# Side-chain replacements in a nanobody against a Streptomyces Ig-like protein

The target is an Ig-like domain-containing protein from Streptomyces capillispiralis, possibly a single domain of it: MRGVSASGVRAAVLARGTAWGSEVTLELSGVRGPLECTLTAVTSGGAREALLKWKVPAQGWGVPGSSKERLVTMTGTSVTPEDITGYIIATTAGKTLLTLDRADSPG

The starting binder is a 125-residue nanobody: QVQLQESGGGLVQAGGSLRLSCAASGGTSSLKYMGWFRQAPGKEREFVAASLVSIPRTYYADSVRGRFTISRDNAKNTVYLEMNSLKPEDTAVYYCAAGSSNKVVIDDPSSYAFWGQGTQVTVSS

Predicted starting complex, target first:
Amino acid sequence: MRGVSASGVRAAVLARGTAWGSEVTLELSGVRGPLECTLTAVTSGGAREALLKWKVPAQGWGVPGSSKERLVTMTGTSVTPEDITGYIIATTAGKTLLTLDRADSPG
Amino acid sequence: QVQLQESGGGLVQAGGSLRLSCAASGGTSSLKYMGWFRQAPGKEREFVAASLVSIPRTYYADSVRGRFTISRDNAKNTVYLEMNSLKPEDTAVYYCAAGSSNKVVIDDPSSYAFWGQGTQVTVSS
């Protein structure tokens, strides 16, 4: 799943099936800090599972004025890839930066 | 402790090709990403390319995209850099790098905990 927000936040999230659930990889750019952000999976039936939390430095990644292009971060979850219907990237203050849906993955 | 050893550097004419290899040994099962940086005299170390270990995702600096290809042989714990259409500005010491963190800024040297000794690539005009 991948997407771009109107403000230029770009993300790709890949879920690889494992014997214990999924290995989830987030690729993130187009974000300026200082911020603290979360990745949340949306599952079948609408449940939400927190997957990742990270800080964004003031210079950001993949934005004008930054020398750094992209964060790549990885985590595990017991949720299978089939049960993940989307992702939410948000700040810990509650602002949604980007929502990814399976139906809205442009490839 | 993970150890990285580069090979394949040398002198080549502009337009030529080289293949760099980096063999990893030690606690390699913990590695999550491997890549290449380079440093020309008087310049800062610059990102070239990287590959994730568990999935086939690769990343390239804009200056090498379309000319360089990173690949990985998991059975041999070895990463390769195929360098084609080489230019004099590609002249540098090339370093293999790797890390085991769950968070990596892919083009930031500080995200890589393990480094090789470097191999010289010289591209003559």

The site consists of target strands and neighbouring loop residues. The nanobody's CDR2 faces a largely polar patch that includes target Arg16, Glu23 and Glu27. Its CDR3 runs alongside target Arg70 to Met74, pairing backbone to backbone, and reaches the loop residues Trp61 and Lys68. Numbering is sequential along each chain, without an antibody scheme.

None of these binders has been made or assayed, so every structure and outcome is a computed prediction. Each candidate makes one or more replacements in the running best and is compared with it.

## V105L

V105L ranks far lower than the starting design. The original valine, in CDR3, rests against target Trp61 and Lys68, whereas the leucine candidate has no reliable binding pose. Leucine is also hydrophobic but reaches farther, and this version of the loop may be unable to accommodate it.

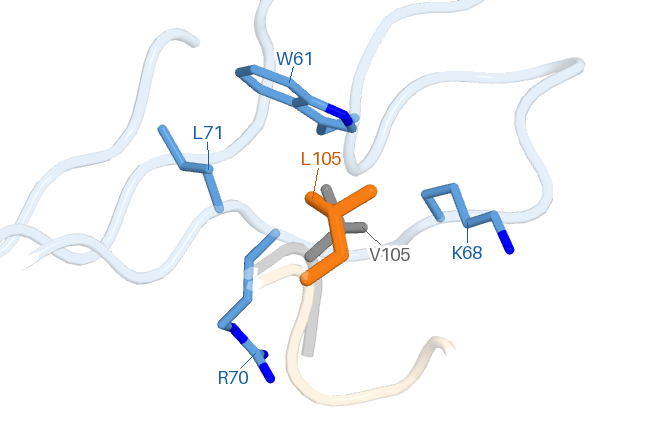
V105L beside target Trp61, Lys68, Arg70 and Leu71, with the old side chain gray, the new one orange and target residues blue. Dashes in these pictures mark polar contacts in a single prediction; the text follows the consensus of the predictions, so the two can differ.

## S54T, Y59N and D108N

With S54T, Y59N and D108N, the modelled interaction gets much weaker and the pose becomes uncertain. Binder Ser54 normally hydrogen-bonds to target Glu23, while Asp108 forms a salt bridge with target Lys68. Binder Tyr59 hydrogen-bonds to target Glu27 and lies against Arg70 and Val72. Losing the ring or the charge could each be costly.

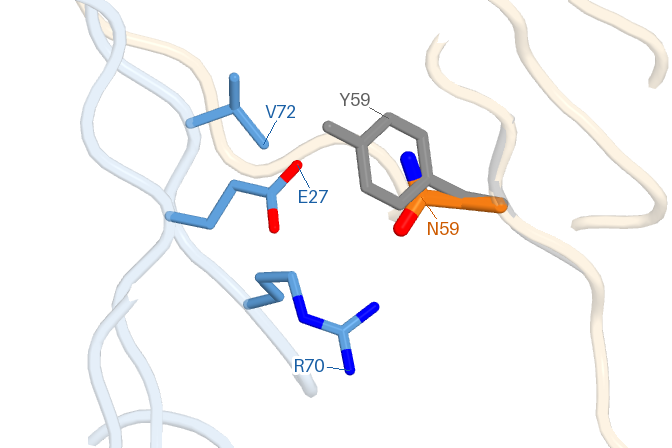
Y59N laid onto the earlier pose, with target Glu27, Arg70 and Val72.

## R57Y and D107E

The pair R57Y and D107E ranks far lower. Arg57 in CDR2 touches target Leu14 and makes a salt bridge with Glu27, which tyrosine cannot reproduce. Glutamate lengthens binder Asp107, which hydrogen-bonds to the backbone of target Glu69. No dependable pose emerges, and either replacement could be responsible.

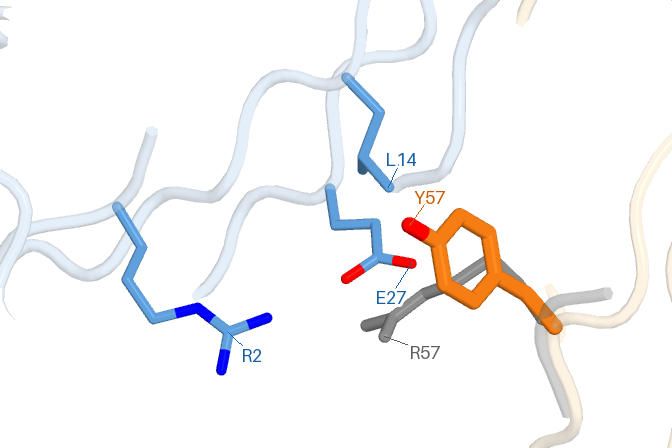
R57Y laid onto the earlier pose, with target Arg2, Leu14 and Glu27.

## V105T

V105T makes the modelled interaction much weaker, leaving no convincing pose. Threonine keeps valine's shape but exchanges a methyl group for a hydroxyl. That suggests the contact with target Trp61 and Lys68 depends on nonpolar surface as well as size.

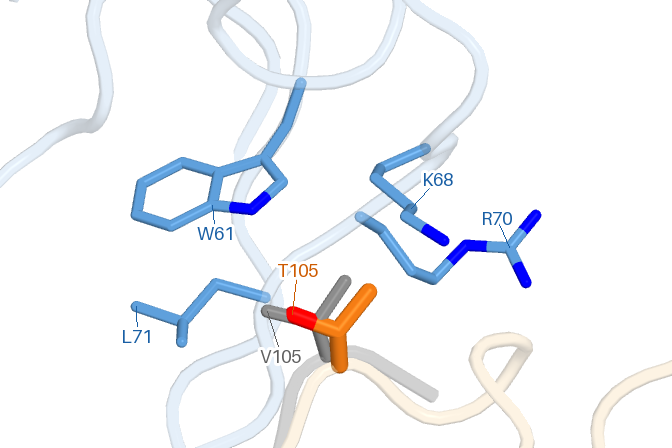
V105T with target Trp61, Lys68, Arg70 and Leu71.

## V104D, D107H and D108W

Combining V104D, D107H and D108W gives a candidate that ranks far lower and cannot be placed reliably. It puts a charge where binder Val104 meets the hydrophobic target Val72, and removes the acidic side chains beside target Lys68. Both effects are plausibly unfavorable.

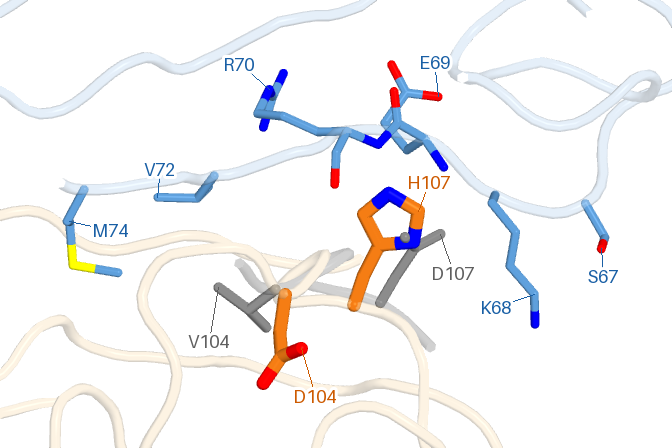
V104D and D107H laid onto the earlier pose, with target Ser67 to Arg70, Val72 and Met74.

## V104F and V105L

Together, V104F and V105L rank far lower. Binder Phe104 keeps its contacts with target Val72 and adds Met74, while Leu105 extends to target Leu71. However, binder Ile106 loses its backbone hydrogen bond to target Arg70. The larger side chains may disturb the backbone pairing enough to outweigh their extra packing.

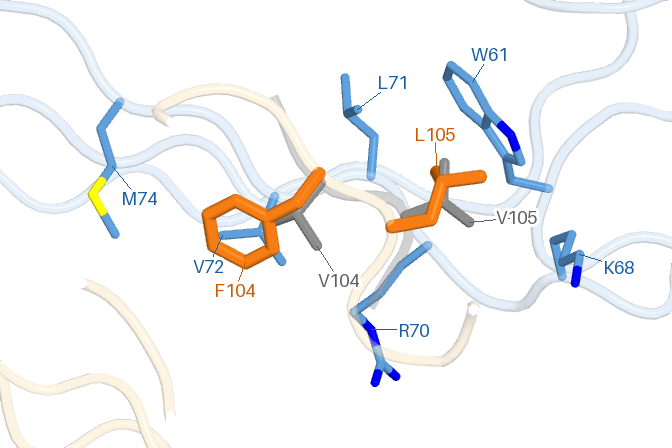
V104F and V105L with target Trp61, Lys68, Arg70 to Val72, and Met74.

## S54T and N102Y

The modelled interaction gets weaker with S54T and N102Y. Binder Thr54 preserves the hydrogen bond to target Glu23. In CDR3, Tyr102 still pairs with the backbone of target Met74 but lacks asparagine's bond to Thr73. That loss may contribute, although neither replacement is tested alone.

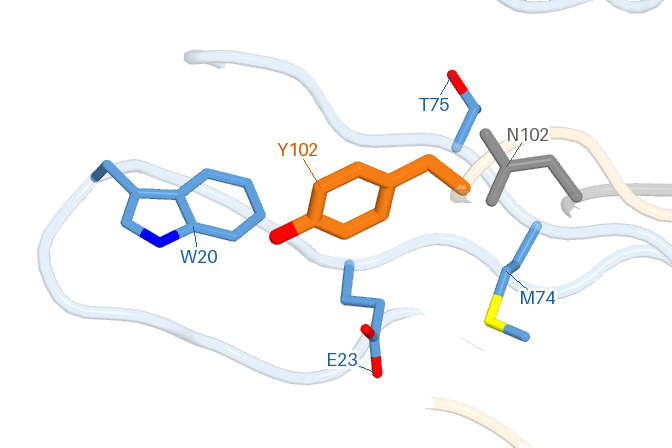
N102Y with target Trp20, Glu23, Met74 and Thr75.

## K103Q, V105E and I106F

The candidate with K103Q, V105E and I106F ranks lower. Binder Glu105 gains a hydrogen bond to target Trp61 and a salt bridge with Lys68. Meanwhile, Gln103 loses contact with target Trp54, Phe106 lacks the backbone bond to target Arg70, and binder Asp107 and Asp108 lose packing against the target loop. The polar gains apparently fail to compensate.

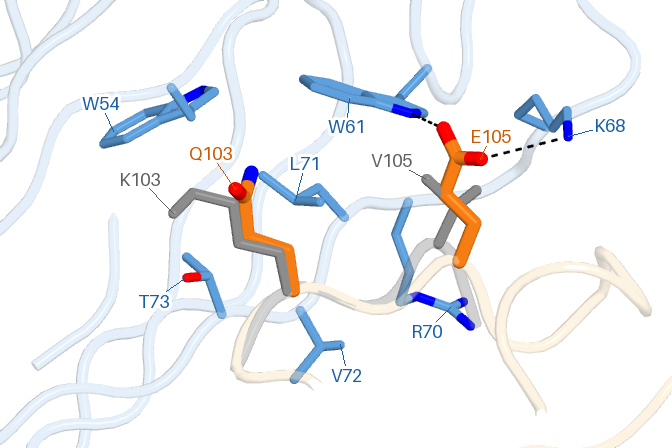
K103Q and V105E with target Trp54, Trp61, Lys68 and Arg70 to Thr73.

## Y59M and S101N

Y59M with S101N ranks far lower, without a trustworthy pose. Binder Ser101 only grazes target Met74, so Tyr59 is the likelier loss. Methionine offers neither a hydroxyl for target Glu27 nor a flat ring to lie against Arg70 and Val72.

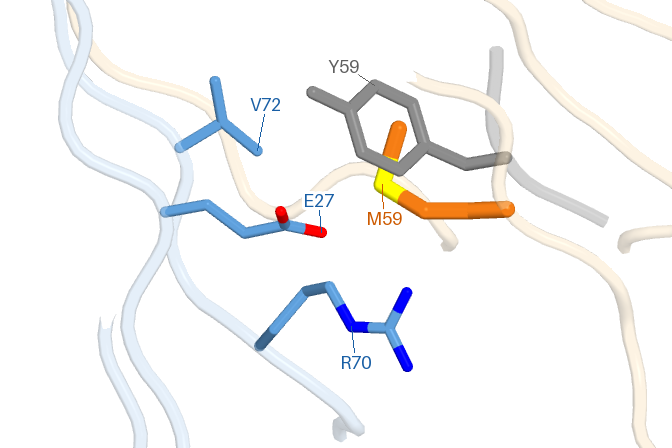
Y59M with target Glu27, Arg70 and Val72.

## P56D, V105L and I106P

With P56D, V105L and I106P, the modelled interaction gets stronger, and this candidate becomes the running best. Binder Leu105 adds target Leu71 to its contacts with Trp61 and Lys68. Binder Pro106 gives up the backbone bond to target Arg70 but packs against that residue as well as Val72. Binder Asp107 loses its packing on target Glu69, and position 56 has no lasting target contact before or after.

Since V105L alone ranks far lower, its surroundings matter. Proline restricts the backbone and may shape the loop to suit leucine, though a contribution from Asp56 cannot be excluded.

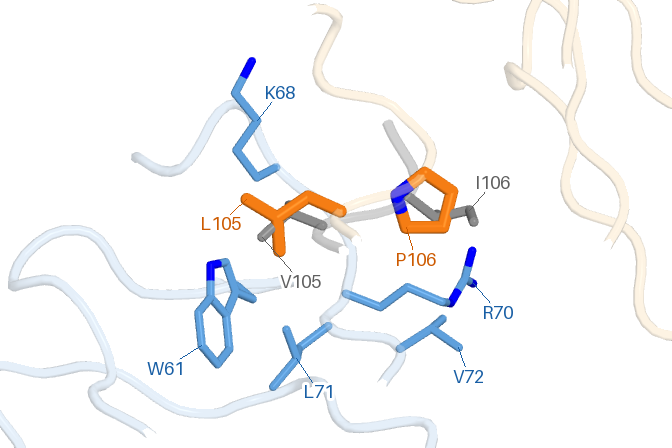
V105L and I106P with target Trp61, Lys68 and Arg70 to Val72.

## L105D

L105D ranks far lower than the new running best, and its pose is unresolved. Aspartate is short and charged, and probably cannot replace leucine's hydrophobic contact with target Trp61 and Leu71, even with the positive Lys68 nearby.

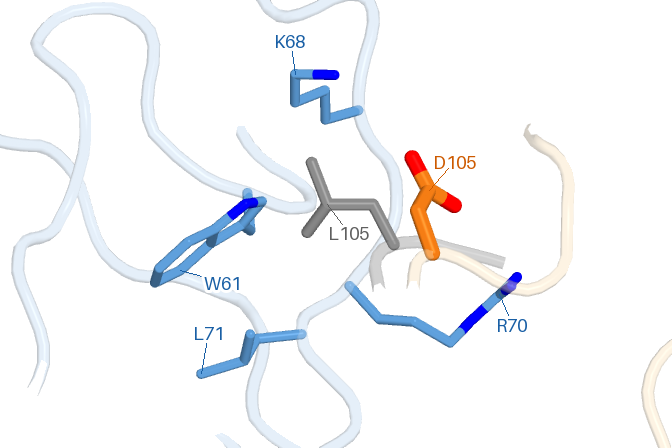
L105D with target Trp61, Lys68, Arg70 and Leu71.

## I55V and K103I

I55V and K103I rank higher and are both carried forward. In the preceding running best, binder Lys103 only brushes the target, whereas isoleucine settles against target Leu52, Leu71 and Thr73. The smaller Val55 keeps target Arg16 but releases Thr25. Binder Asn102 also loses its bond to target Thr73, and Leu105 its contact with target Lys68. Hydrophobic packing at 103 is the likeliest benefit, but the pair is not separated.

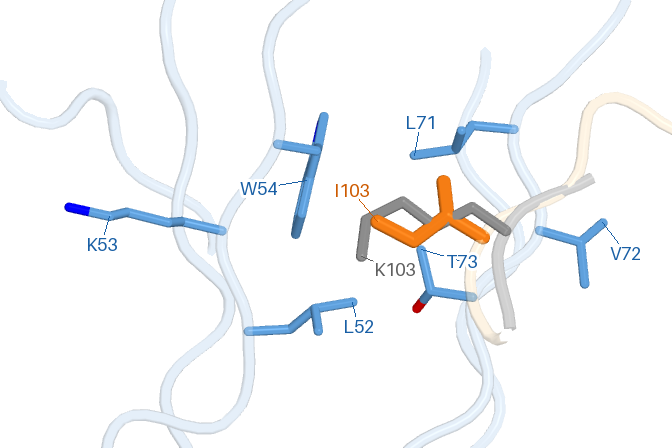
K103I with target Leu52 to Trp54 and Leu71 to Thr73.

## L52K and D108L

The modelled interaction gets much weaker with L52K and D108L, and no pose is well supported. The binder's Leu52, in CDR2, sits against target Val72, where lysine would bring a charge to a nonpolar contact. Leucine at 108 removes a negative charge beside target Lys68. Either mismatch could account for the drop.

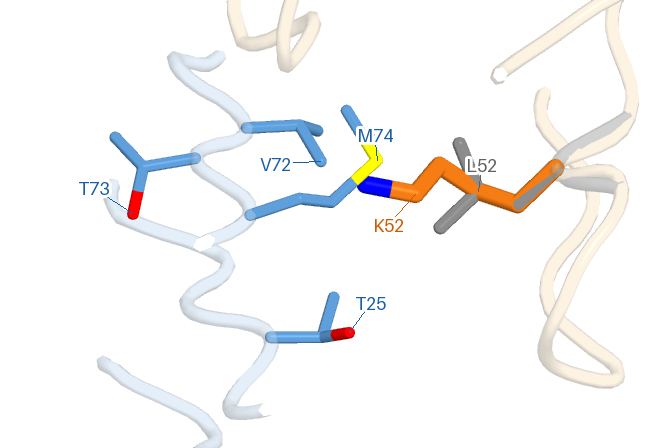
Binder L52K laid onto the earlier pose, with target Thr25 and Val72 to Met74.

## S54E, R57Y and D108Q

S54E, R57Y and D108Q together rank far lower, with no clear placement on the target. Binder Glu54 would face the like-charged target Glu23, and Gln108 offers no charge to target Lys68. Tyrosine would relieve binder Arg57's possible repulsion from target Arg2, but at the expense of the salt bridge with target Glu27.

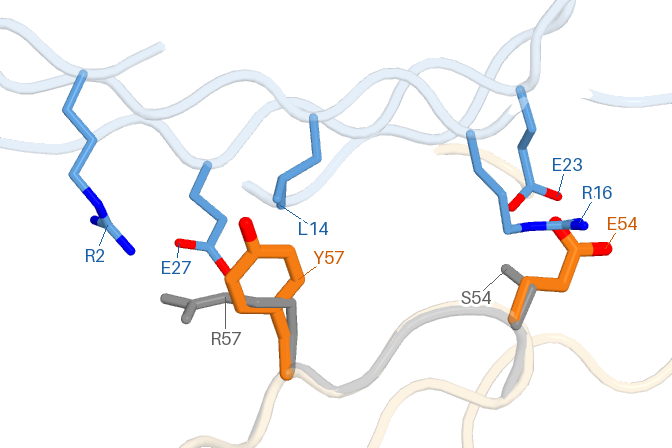
S54E and R57Y laid onto the earlier pose, with target Arg2, Leu14, Arg16, Glu23 and Glu27.

## K32Y, I103T and P106K

A candidate carrying K32Y, I103T and P106K ranks far lower and lacks a credible pose. Tyrosine adds bulk where Lys32 of CDR1 touches target Met74. Threonine brings polarity to the target's Leu52 and Leu71, and lysine replaces the rigid proline with a positive charge near target Arg70. Their individual costs are unknown.

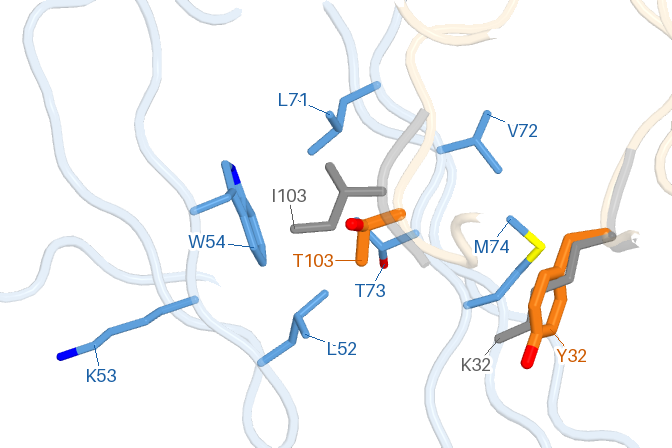
K32Y and I103T laid onto the earlier pose, with target Leu52 to Trp54 and Leu71 to Met74.

## V104F

V104F makes the modelled interaction stronger and joins the running best. Phenylalanine retains valine's backbone bond and packing with target Val72, and its ring reaches Met74. Binder Leu105 also regains contact with target Lys68.

Here the gain belongs to a single replacement. The earlier V104F and V105L candidate reaches target Met74 too, yet ranks far lower, so the benefit seems to depend on the intervening changes, perhaps Pro106 or Ile103.

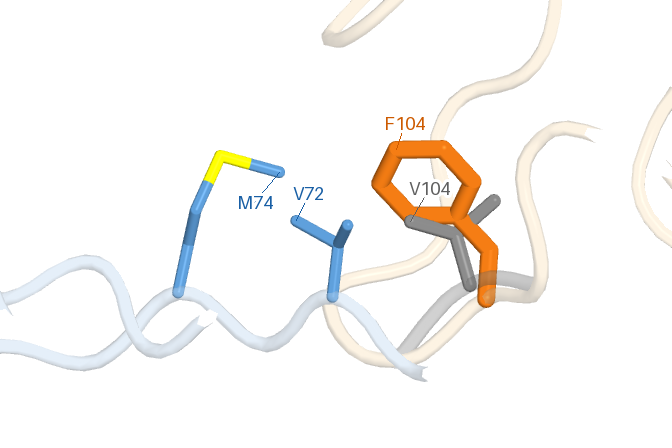
V104F with target Val72 and Met74.

## R57K and I103G

R57K plus I103G ranks lower. Binder Lys57 reproduces arginine's contacts, including the salt bridge with target Glu27. Glycine abandons the packing against target Leu52 and Leu71, and binder Lys32 and Phe104 both lose target Met74. These losses probably outweigh binder Val55's new contact with target Leu14 and Asn102's restored bond to target Thr73.

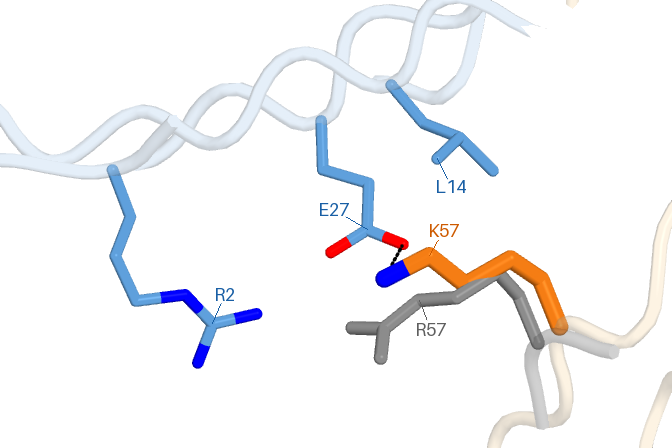
R57K with target Arg2, Leu14 and Glu27.

## S101A, I103L and L105T

With S101A, I103L and L105T, the modelled interaction gets much weaker. Binder Ala101, like serine, hardly meets target Met74. Binder Leu103 trades target Leu52 for Trp54, and Asn102 recovers its bond to target Thr73. Binder Thr105 keeps only target Lys68, losing Trp61 and Leu71. That is the likeliest cause, consistent with the result of V105T.

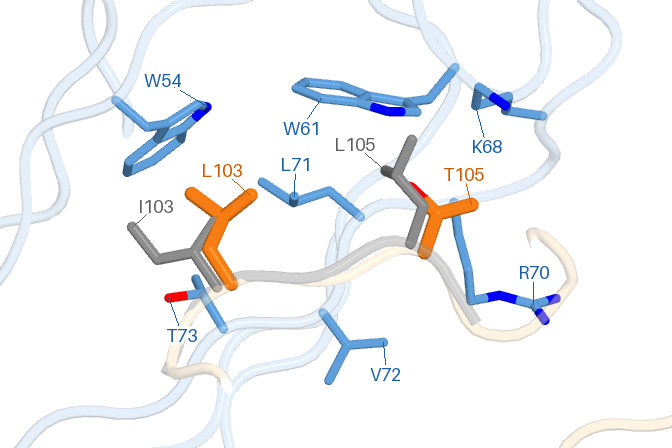
I103L and L105T with target Trp54, Trp61, Lys68 and Arg70 to Thr73.

## The overall best design

The overall best carries I55V, P56D, K103I, V104F, V105L and I106P. It ranks far higher than the start, and its interface is predicted with confidence.

Its sequence is: QVQLQESGGGLVQAGGSLRLSCAASGGTSSLKYMGWFRQAPGKEREFVAASLVSVDRTYYADSVRGRFTISRDNAKNTVYLEMNSLKPEDTAVYYCAAGSSNIFLPDDPSSYAFWGQGTQVTVSS

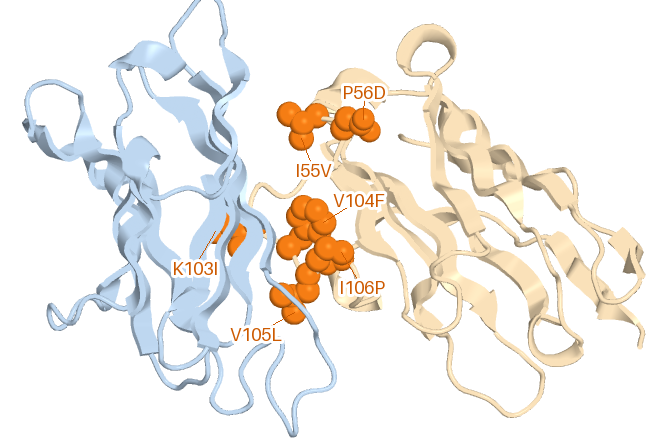
The final complex, with the target pale blue, the binder pale orange and side chains that differ from the start as orange spheres.

## What the target wants from a binder

The predictions favor a hydrophobic CDR3 segment, held to target Met74 and Val72 by backbone bonds from binder positions 102 and 104. Binder Ile103 covers target Leu52 and Leu71, Phe104 spans target Val72 and Met74, Leu105 meets target Trp61 and Leu71, and Pro106 rests on target Arg70 and Val72. These residues appear interdependent, since the larger side chains at 104 and 105 rank higher only in designs that also contain Pro106 and Asp56.

Around this core, the favored design keeps a small hydrogen-bond donor at 54 for target Glu23, and a positive residue at 57 and tyrosine at 59 for target Glu27. It also retains binder Leu52 against target Val72, and aspartates at 107 and 108 beside target Lys68. Evidence for these positions is less direct, because they are changed only in combinations.

The predictions argue most clearly against polar or charged residues at 105. They also suggest avoiding very small or polar residues at 103, charges against target Val72, and added bulk that the surrounding loop cannot accommodate.